User: How can a nanobody grip a mostly helical patch where greasy side chains lie among positive charges and polar amides? The target is the FAD assembly factor SdhE from Alphaproteobacteria.

Target: MDNQRKRLRYQSWHRGTKELDFLLGKFFDAQEARFSSKDLTLYQQLLEEDDYDLYQWLTINASAFPKHYDCLIKRIQIFHQHKAMS

Starting nanobody: EVQLVESGGGLVQPGGSLRLSCAASGRTSNVYIVGWFRQAPGKGRELVASILVNDGITYYPDSVEGRFTISRDNAKRMVYLQMNSLRAEDTAVYYCAALERGPGGEKRPYWGQGTQVTVSS

The two are predicted to dock like this:
Amino acid sequence: MDNQRKRLRYQSWHRGTKELDFLLGKFFDAQEARFSSKDLTLYQQLLEEDDYDLYQWLTINASAFPKHYDCLIKRIQIFHQHKAMS
Amino acid sequence: EVQLVESGGGLVQPGGSLRLSCAASGRTSNVYIVGWFRQAPGKGRELVASILVNDGITYYPDSVEGRFTISRDNAKRMVYLQMNSLRAEDTAVYYCAALERGPGGEKRPYWGQGTQVTVSS
């Protein structure tokens, strides 16, 4: 794993709440191998956002988040949705 | 109420392909995710594909990535699972499932009856 991916993994798992750690860290561990360099850059930008905003975007109706994150946020949301179906 | 009916299951040789269909009926306007799950004998149900209804964004676990493709035909209220390069470990009952967003924001799951897929030489 390169230094950028190691940094992003650390940031994903160290957000200050267990819930955000789970939402970001589990997603990154499972999906980072599928990321293009554009995906990595966008994910890095997402991790710089405020934790309150991230929590709202990842757990609440998605219409309120910045459009340039639209695909990325929805990928995180759908990744976690299978438990609600069981 | 949402009703889901799967079809397209059957017996196929390893390396073969099969296409499953899921027909949705009833009050489907608030369905926002459709997925395919499978359950092999003695195992729990596992997700194999899901799709956001409005955006077409999909998710697959590693076990089927690159082999399975979920797709949707909005006009027909149909969701499909194209399964390629089938292996013996893909043998299972395959279920279509849908998630509806209820009036208070609650998530309401619906399940089909399942269709058997058997991969055997």

Reply: It has to cover the nonpolar groups while leaving the polar ones access to partners or water. All structures and binding outcomes here are predicted from models, not measured. Numbering is sequential along each chain, not an antibody scheme. Changes are always in the binder, and the residues they touch are the target's.

User: Can tyrosine 32 to tryptophan with isoleucine 51 to valine out-bind the start? The originals graze Gln81 and Ile78, respectively.

Reply: No, it is predicted to fall short. No reliable pose emerges, and such faint contacts don't explain the loss.

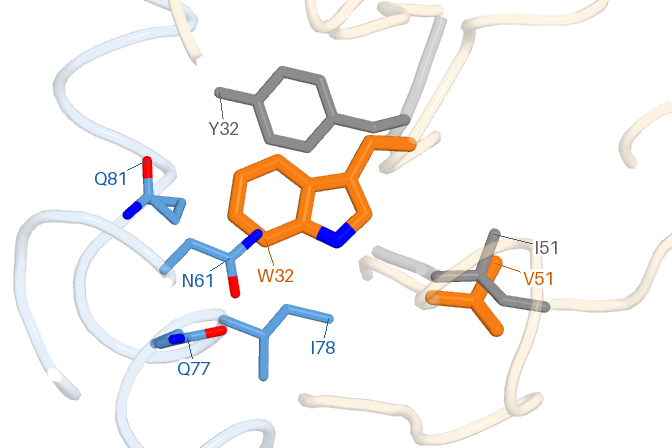
Tyrosine 32 to tryptophan and isoleucine 51 to valine, old side chains gray and new orange, with target Ile78 and Gln81 in blue. Here and below, any dashes link polar atoms that lie close in one sampled model; the text follows the consensus of the predictions, so the two can differ.

User: Aspartate 55 salt-bridges Lys74, and tyrosine 59 lies against Gln31, Ile78 and Phe79. Is aspartate 55 to glycine with tyrosine 59 to leucine worth it?

Reply: Probably not; binding is predicted to fall. The pose is uncertain, but losing either the charge pair or the ring could be responsible.

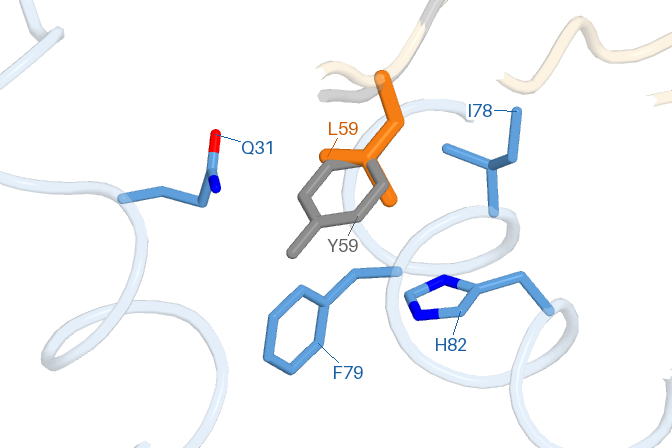
Tyrosine 59 to leucine, with target Gln31, Ile78 and Phe79.

User: Leucine 99 touches Ala84 and Met85; lysine 107 hydrogen-bonds to Gln81. Is binding enhanced by leucine 99 to isoleucine with lysine 107 to asparagine?

Reply: No, predicted binding is diminished, with no settled pose. Asparagine may be too short to reach Gln81.

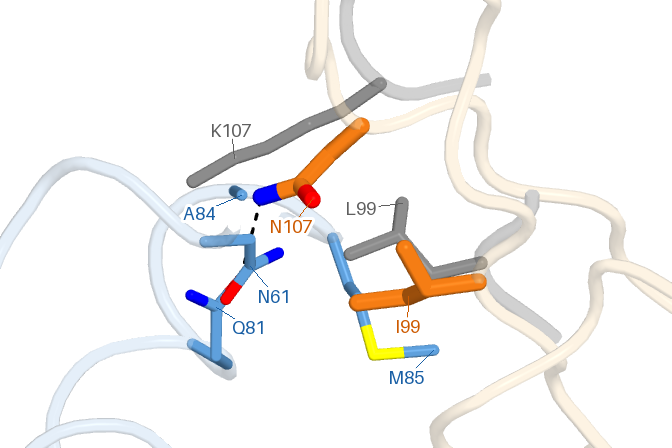
Leucine 99 to isoleucine and lysine 107 to asparagine, with target Gln81, Ala84 and Met85.

User: Is glycine 35 to valine with leucine 99 to histidine better or worse? The glycine skims Met85, which the leucine also touches.

Reply: Far worse; modelled binding drops, and placement is unclear. Polar histidine may suit Ala84 and Met85 poorly, though valine could contribute.

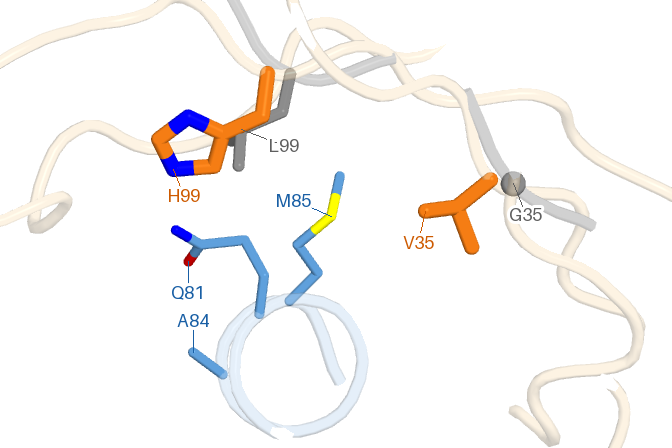
Glycine 35 to valine and leucine 99 to histidine, with target Ala84 and Met85.

User: Valine 34 hardly reaches Met85, while isoleucine 57 nestles against Cys71, Lys74 and Arg75. What is valine 34 to leucine with isoleucine 57 to valine likely to do?

Reply: Sharply diminish predicted binding. No dependable complex appears; perhaps valine underfills the space beside Cys71.

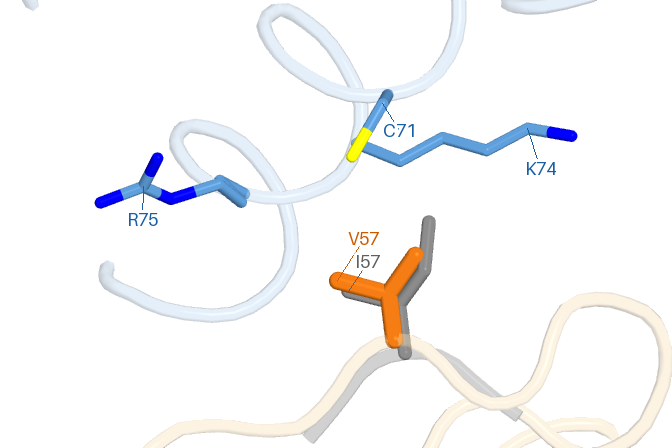
Isoleucine 57 to valine, with target Cys71, Lys74 and Arg75.

User: Serine 50 and tyrosine 59 both contact Ile78. True or false: serine 50 to tyrosine with tyrosine 59 to phenylalanine favors binding.

Reply: False; it is predicted to disfavor binding strongly, leaving the pose unresolved. The new tyrosine may crowd Ile78, or the hydroxyl at 59 may matter.

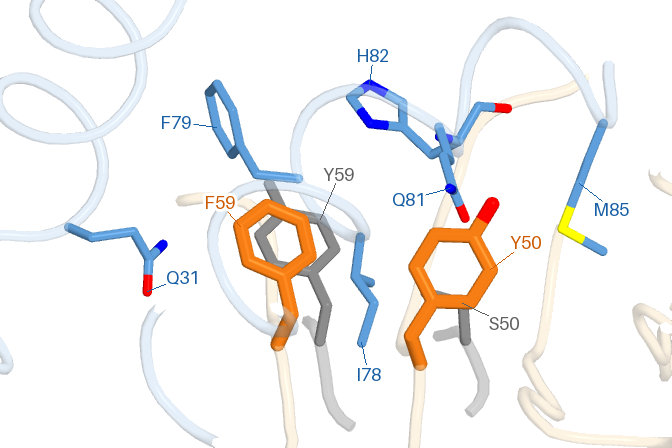
Serine 50 to tyrosine and tyrosine 59 to phenylalanine, with target Gln31, Ile78 and His82.

User: Asparagine 30 has no lasting contact, and valine 34 just brushes Met85. Can asparagine 30 to serine with valine 34 to methionine out-bind the working design?

Reply: No, it is predicted to tie. Their contacts stay as they are, which suggests both side chains are peripheral.

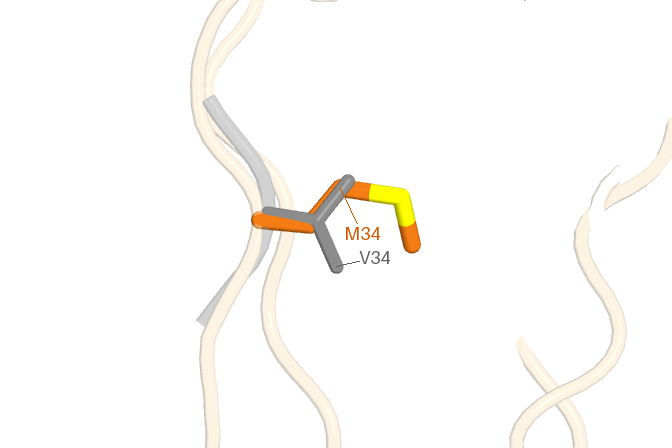
Valine 34 to methionine, with no target residue near enough to draw.

User: Isoleucine 33 meets Gln81 and Met85; leucine 52 meets Lys74 and Ile78. Is isoleucine 33 to leucine with leucine 52 to glutamate worthwhile?

Reply: Probably not; a large loss is predicted, without a trustworthy pose. Glutamate could pair with Lys74, but burying its charge against Ile78 may cost more.

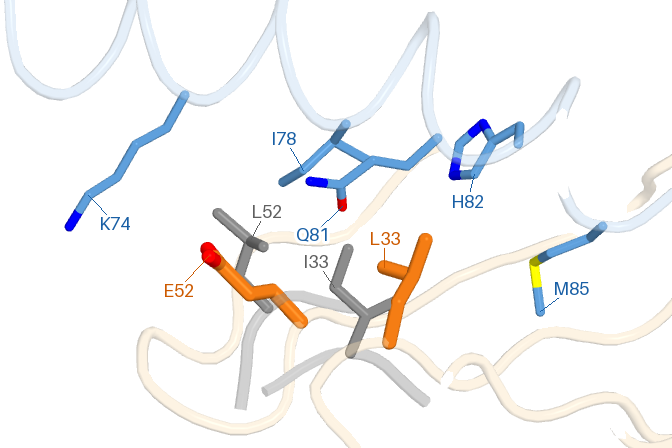
Isoleucine 33 to leucine and leucine 52 to glutamate, with target Lys74, Ile78 and Gln81.

User: Does isoleucine 57 to aspartate with proline 109 to valine enhance binding? The isoleucine covers Cys71, Lys74 and Arg75, and the proline rests on Met85.

Reply: No, expected binding is greatly diminished, and the geometry is uncertain. Position 57 may need to cover the hydrocarbon stems of those basic residues more than match their charges.

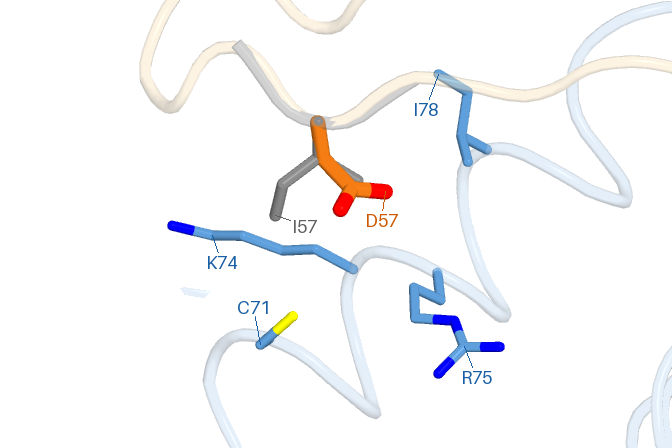
Isoleucine 57 to aspartate, laid onto the earlier pose, with target Cys71, Lys74 and Arg75.

User: Tyrosine 32 only grazes Gln81, as glycine 35 does Met85. Does tyrosine 32 to tryptophan with glycine 35 to phenylalanine bind better or worse?

Reply: Far better in the prediction, so it replaces the start as the working design. The tryptophan leans on Gln81, and the phenylalanine on Gln81, His82 and Met85. Binder Ile33 loses its Met85 contact, and binder Trp111 its hydrogen bond to that residue's backbone. Phenylalanine plausibly fills a gap left by glycine, though this round isolates neither change.

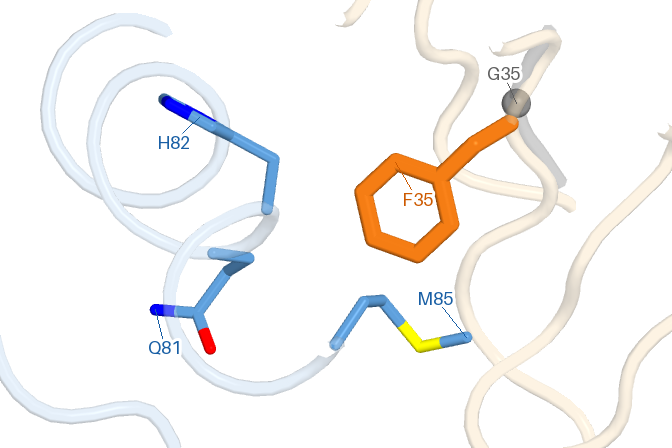
Glycine 35 to phenylalanine, with target Gln81, His82 and Met85.

User: What is phenylalanine 35 to serine with aspartate 55 to tyrosine likely to do? It replaces that ring and the salt-bridge partner of Lys74.

Reply: Greatly diminish predicted binding. No clear pose remains; the gap probably reopens, and tyrosine cannot supply the charge.

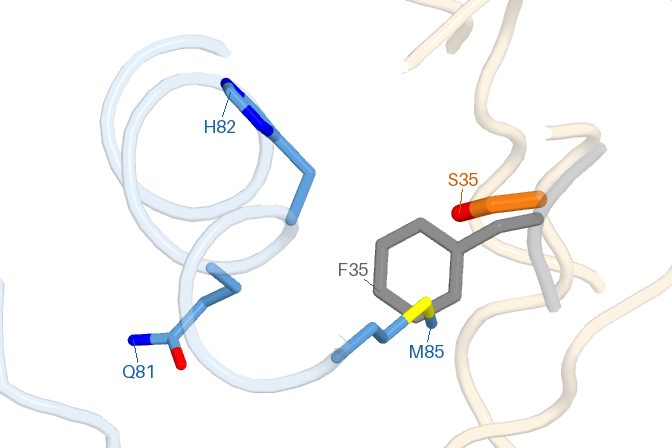
Phenylalanine 35 to serine, with target Gln81, His82 and Met85.

User: True or false: tryptophan 32 to histidine with phenylalanine 35 to tryptophan, replacing both rings on Gln81, favors binding.

Reply: False; it is predicted to disfavor it. Histidine scarcely reaches Gln81. Tryptophan keeps the phenylalanine's partners, but binder Leu99 leaves Ala84 and Met85, and binder Lys107 loses its Gln81 hydrogen bond. The larger ring may displace its neighbors.

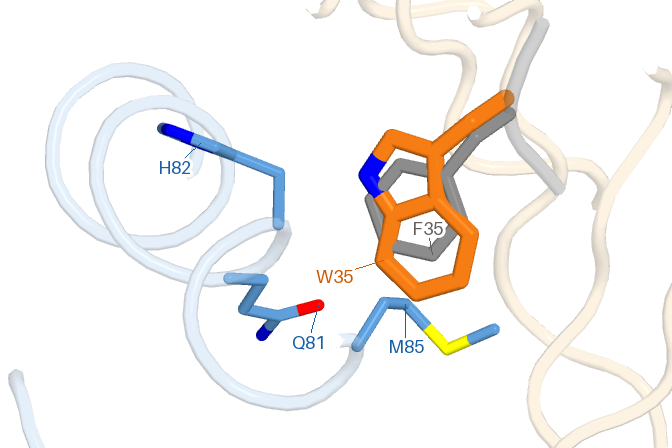
Phenylalanine 35 to tryptophan, with target Gln81, His82 and Met85.

User: Can isoleucine 51 to methionine with threonine 58 to phenylalanine out-bind the working design? Both originals skim Ile78.

Reply: No, its computed binding falls short. Both replacements still skim Ile78, and binder Tyr59 loses contact with it, which need not be the cause.

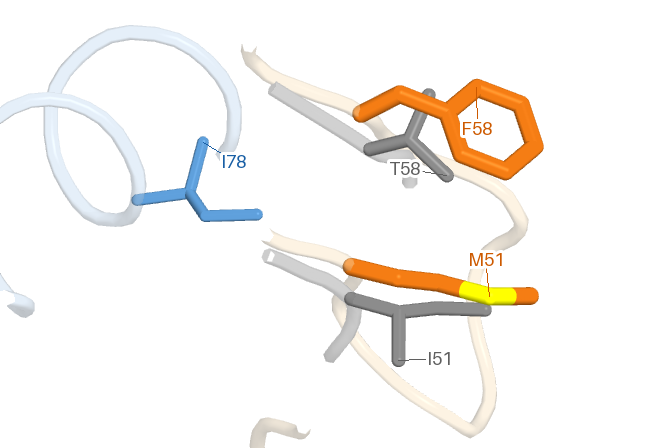
Isoleucine 51 to methionine and threonine 58 to phenylalanine, with target Ile78.

User: Is isoleucine 57 to leucine with proline 109 to leucine worth it? The originals still sit against the Cys71 patch and Met85, respectively.

Reply: Probably not; binding is predicted to fall steeply, with no convincing pose. Greasiness alone seems insufficient: branching at 57 may matter, or 109 may lack room.

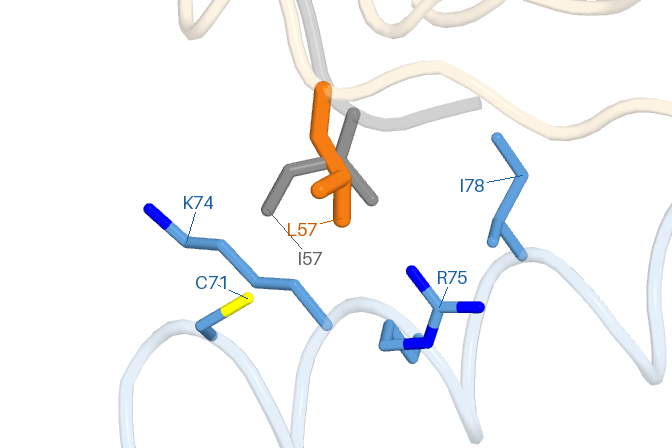
Isoleucine 57 to leucine, with target Cys71, Lys74 and Arg75.

User: Threonine 58 brushes Ile78, and proline 109 presses on Met85. Is binding enhanced by threonine 58 to asparagine with proline 109 to glycine?

Reply: Yes, predicted binding is enhanced, and both changes join the working design. Asparagine brushes Ile78, glycine hardly meets Met85, and binder Tyr59 loses its Ile78 contact. These contacts don't explain the gain; glycine might let the CDR3 loop relax.

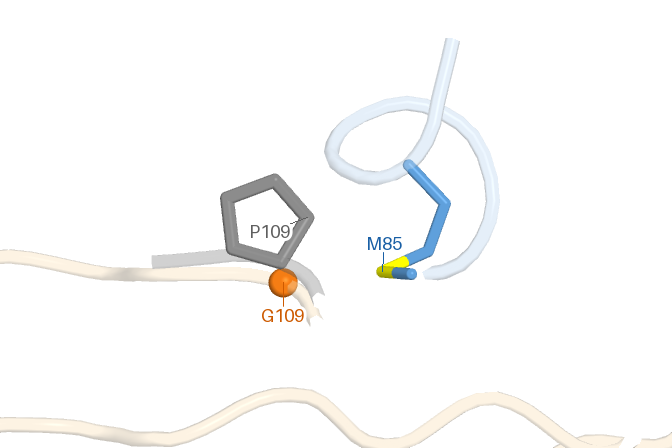
Proline 109 to glycine, with target Met85.

User: Isoleucine 33 now lies against Ile78 and Gln81, while arginine 101 grazes Ile60. Is isoleucine 33 to asparagine with arginine 101 to tyrosine better or worse?

Reply: Far worse; modelled binding drops, with no firm placement. An amide may be poor cover for Ile78, although tyrosine could share the blame.

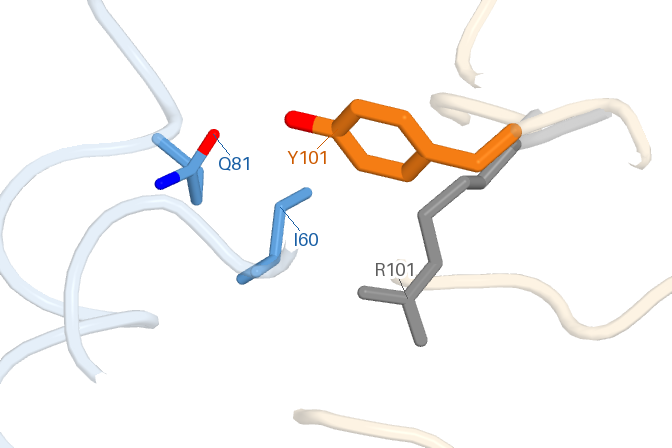
Arginine 101 to tyrosine, laid onto the earlier pose, with target Ile60 and Gln81.

User: What is aspartate 55 to asparagine with arginine 101 to asparagine likely to do? The aspartate pairs with Lys74, and the arginine skims Ile60.

Reply: Sharply diminish expected binding. Binder Asn55 only brushes Lys74, binder Asn101 has no stable partner, and binder Phe37 leaves His82. Asparagine keeps aspartate's shape without its charge, which points to the salt bridge, but losing arginine may also count.

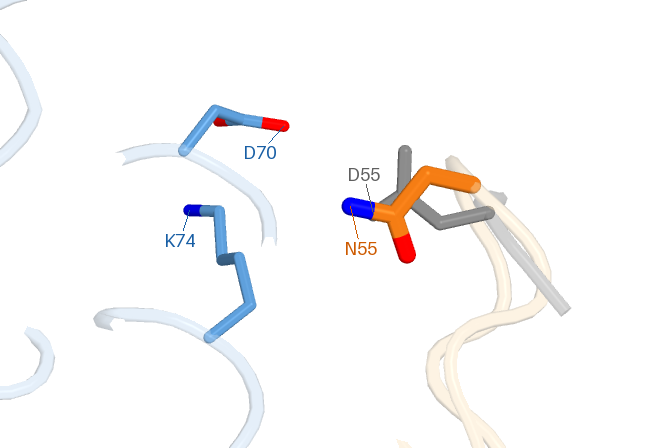
Aspartate 55 to asparagine, with target Asp70 and Lys74.

User: Which design comes out best, and what does this target want?

Reply: The best carries tyrosine 32 to tryptophan, glycine 35 to phenylalanine, threonine 58 to asparagine and proline 109 to glycine. It is predicted to bind far better than the start, with a confidently modelled interface.

Final nanobody: EVQLVESGGGLVQPGGSLRLSCAASGRTSNVWIVFWFRQAPGKGRELVASILVNDGINYYPDSVEGRFTISRDNAKRMVYLQMNSLRAEDTAVYYCAALERGPGGEKRGYWGQGTQVTVSS

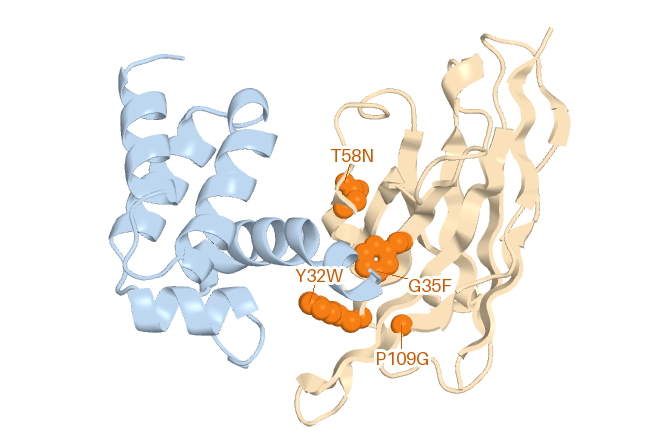
The final complex, target pale blue and binder pale orange, with side chains that differ from the start as orange spheres.

The predictions favor aromatic and aliphatic cover for the target stretch from Gln81 to Met85, supplied by binder Trp32, Phe35, Phe37, Leu47, Leu99 and Trp111. Binder Ile33, Leu52 and the small Ser50 cover target Ile78, while binder Ile57 fits beside Cys71 and binder Tyr59 against Phe79. Around this core, binder Asp55 pairs with Lys74, binder Asp62 and Glu65 pair with Arg34, and binder Lys107 hydrogen-bonds to Gln81. Asparagine at 58 and glycine at 109 are favored together.

The predictions disfavor variants that remove the charge at binder position 55, reshape 57, put polar groups at 33, 52 or 99, enlarge 50, or trade phenylalanine 35 for serine or tryptophan. Because the changes come in pairs, each single-position preference remains an inference.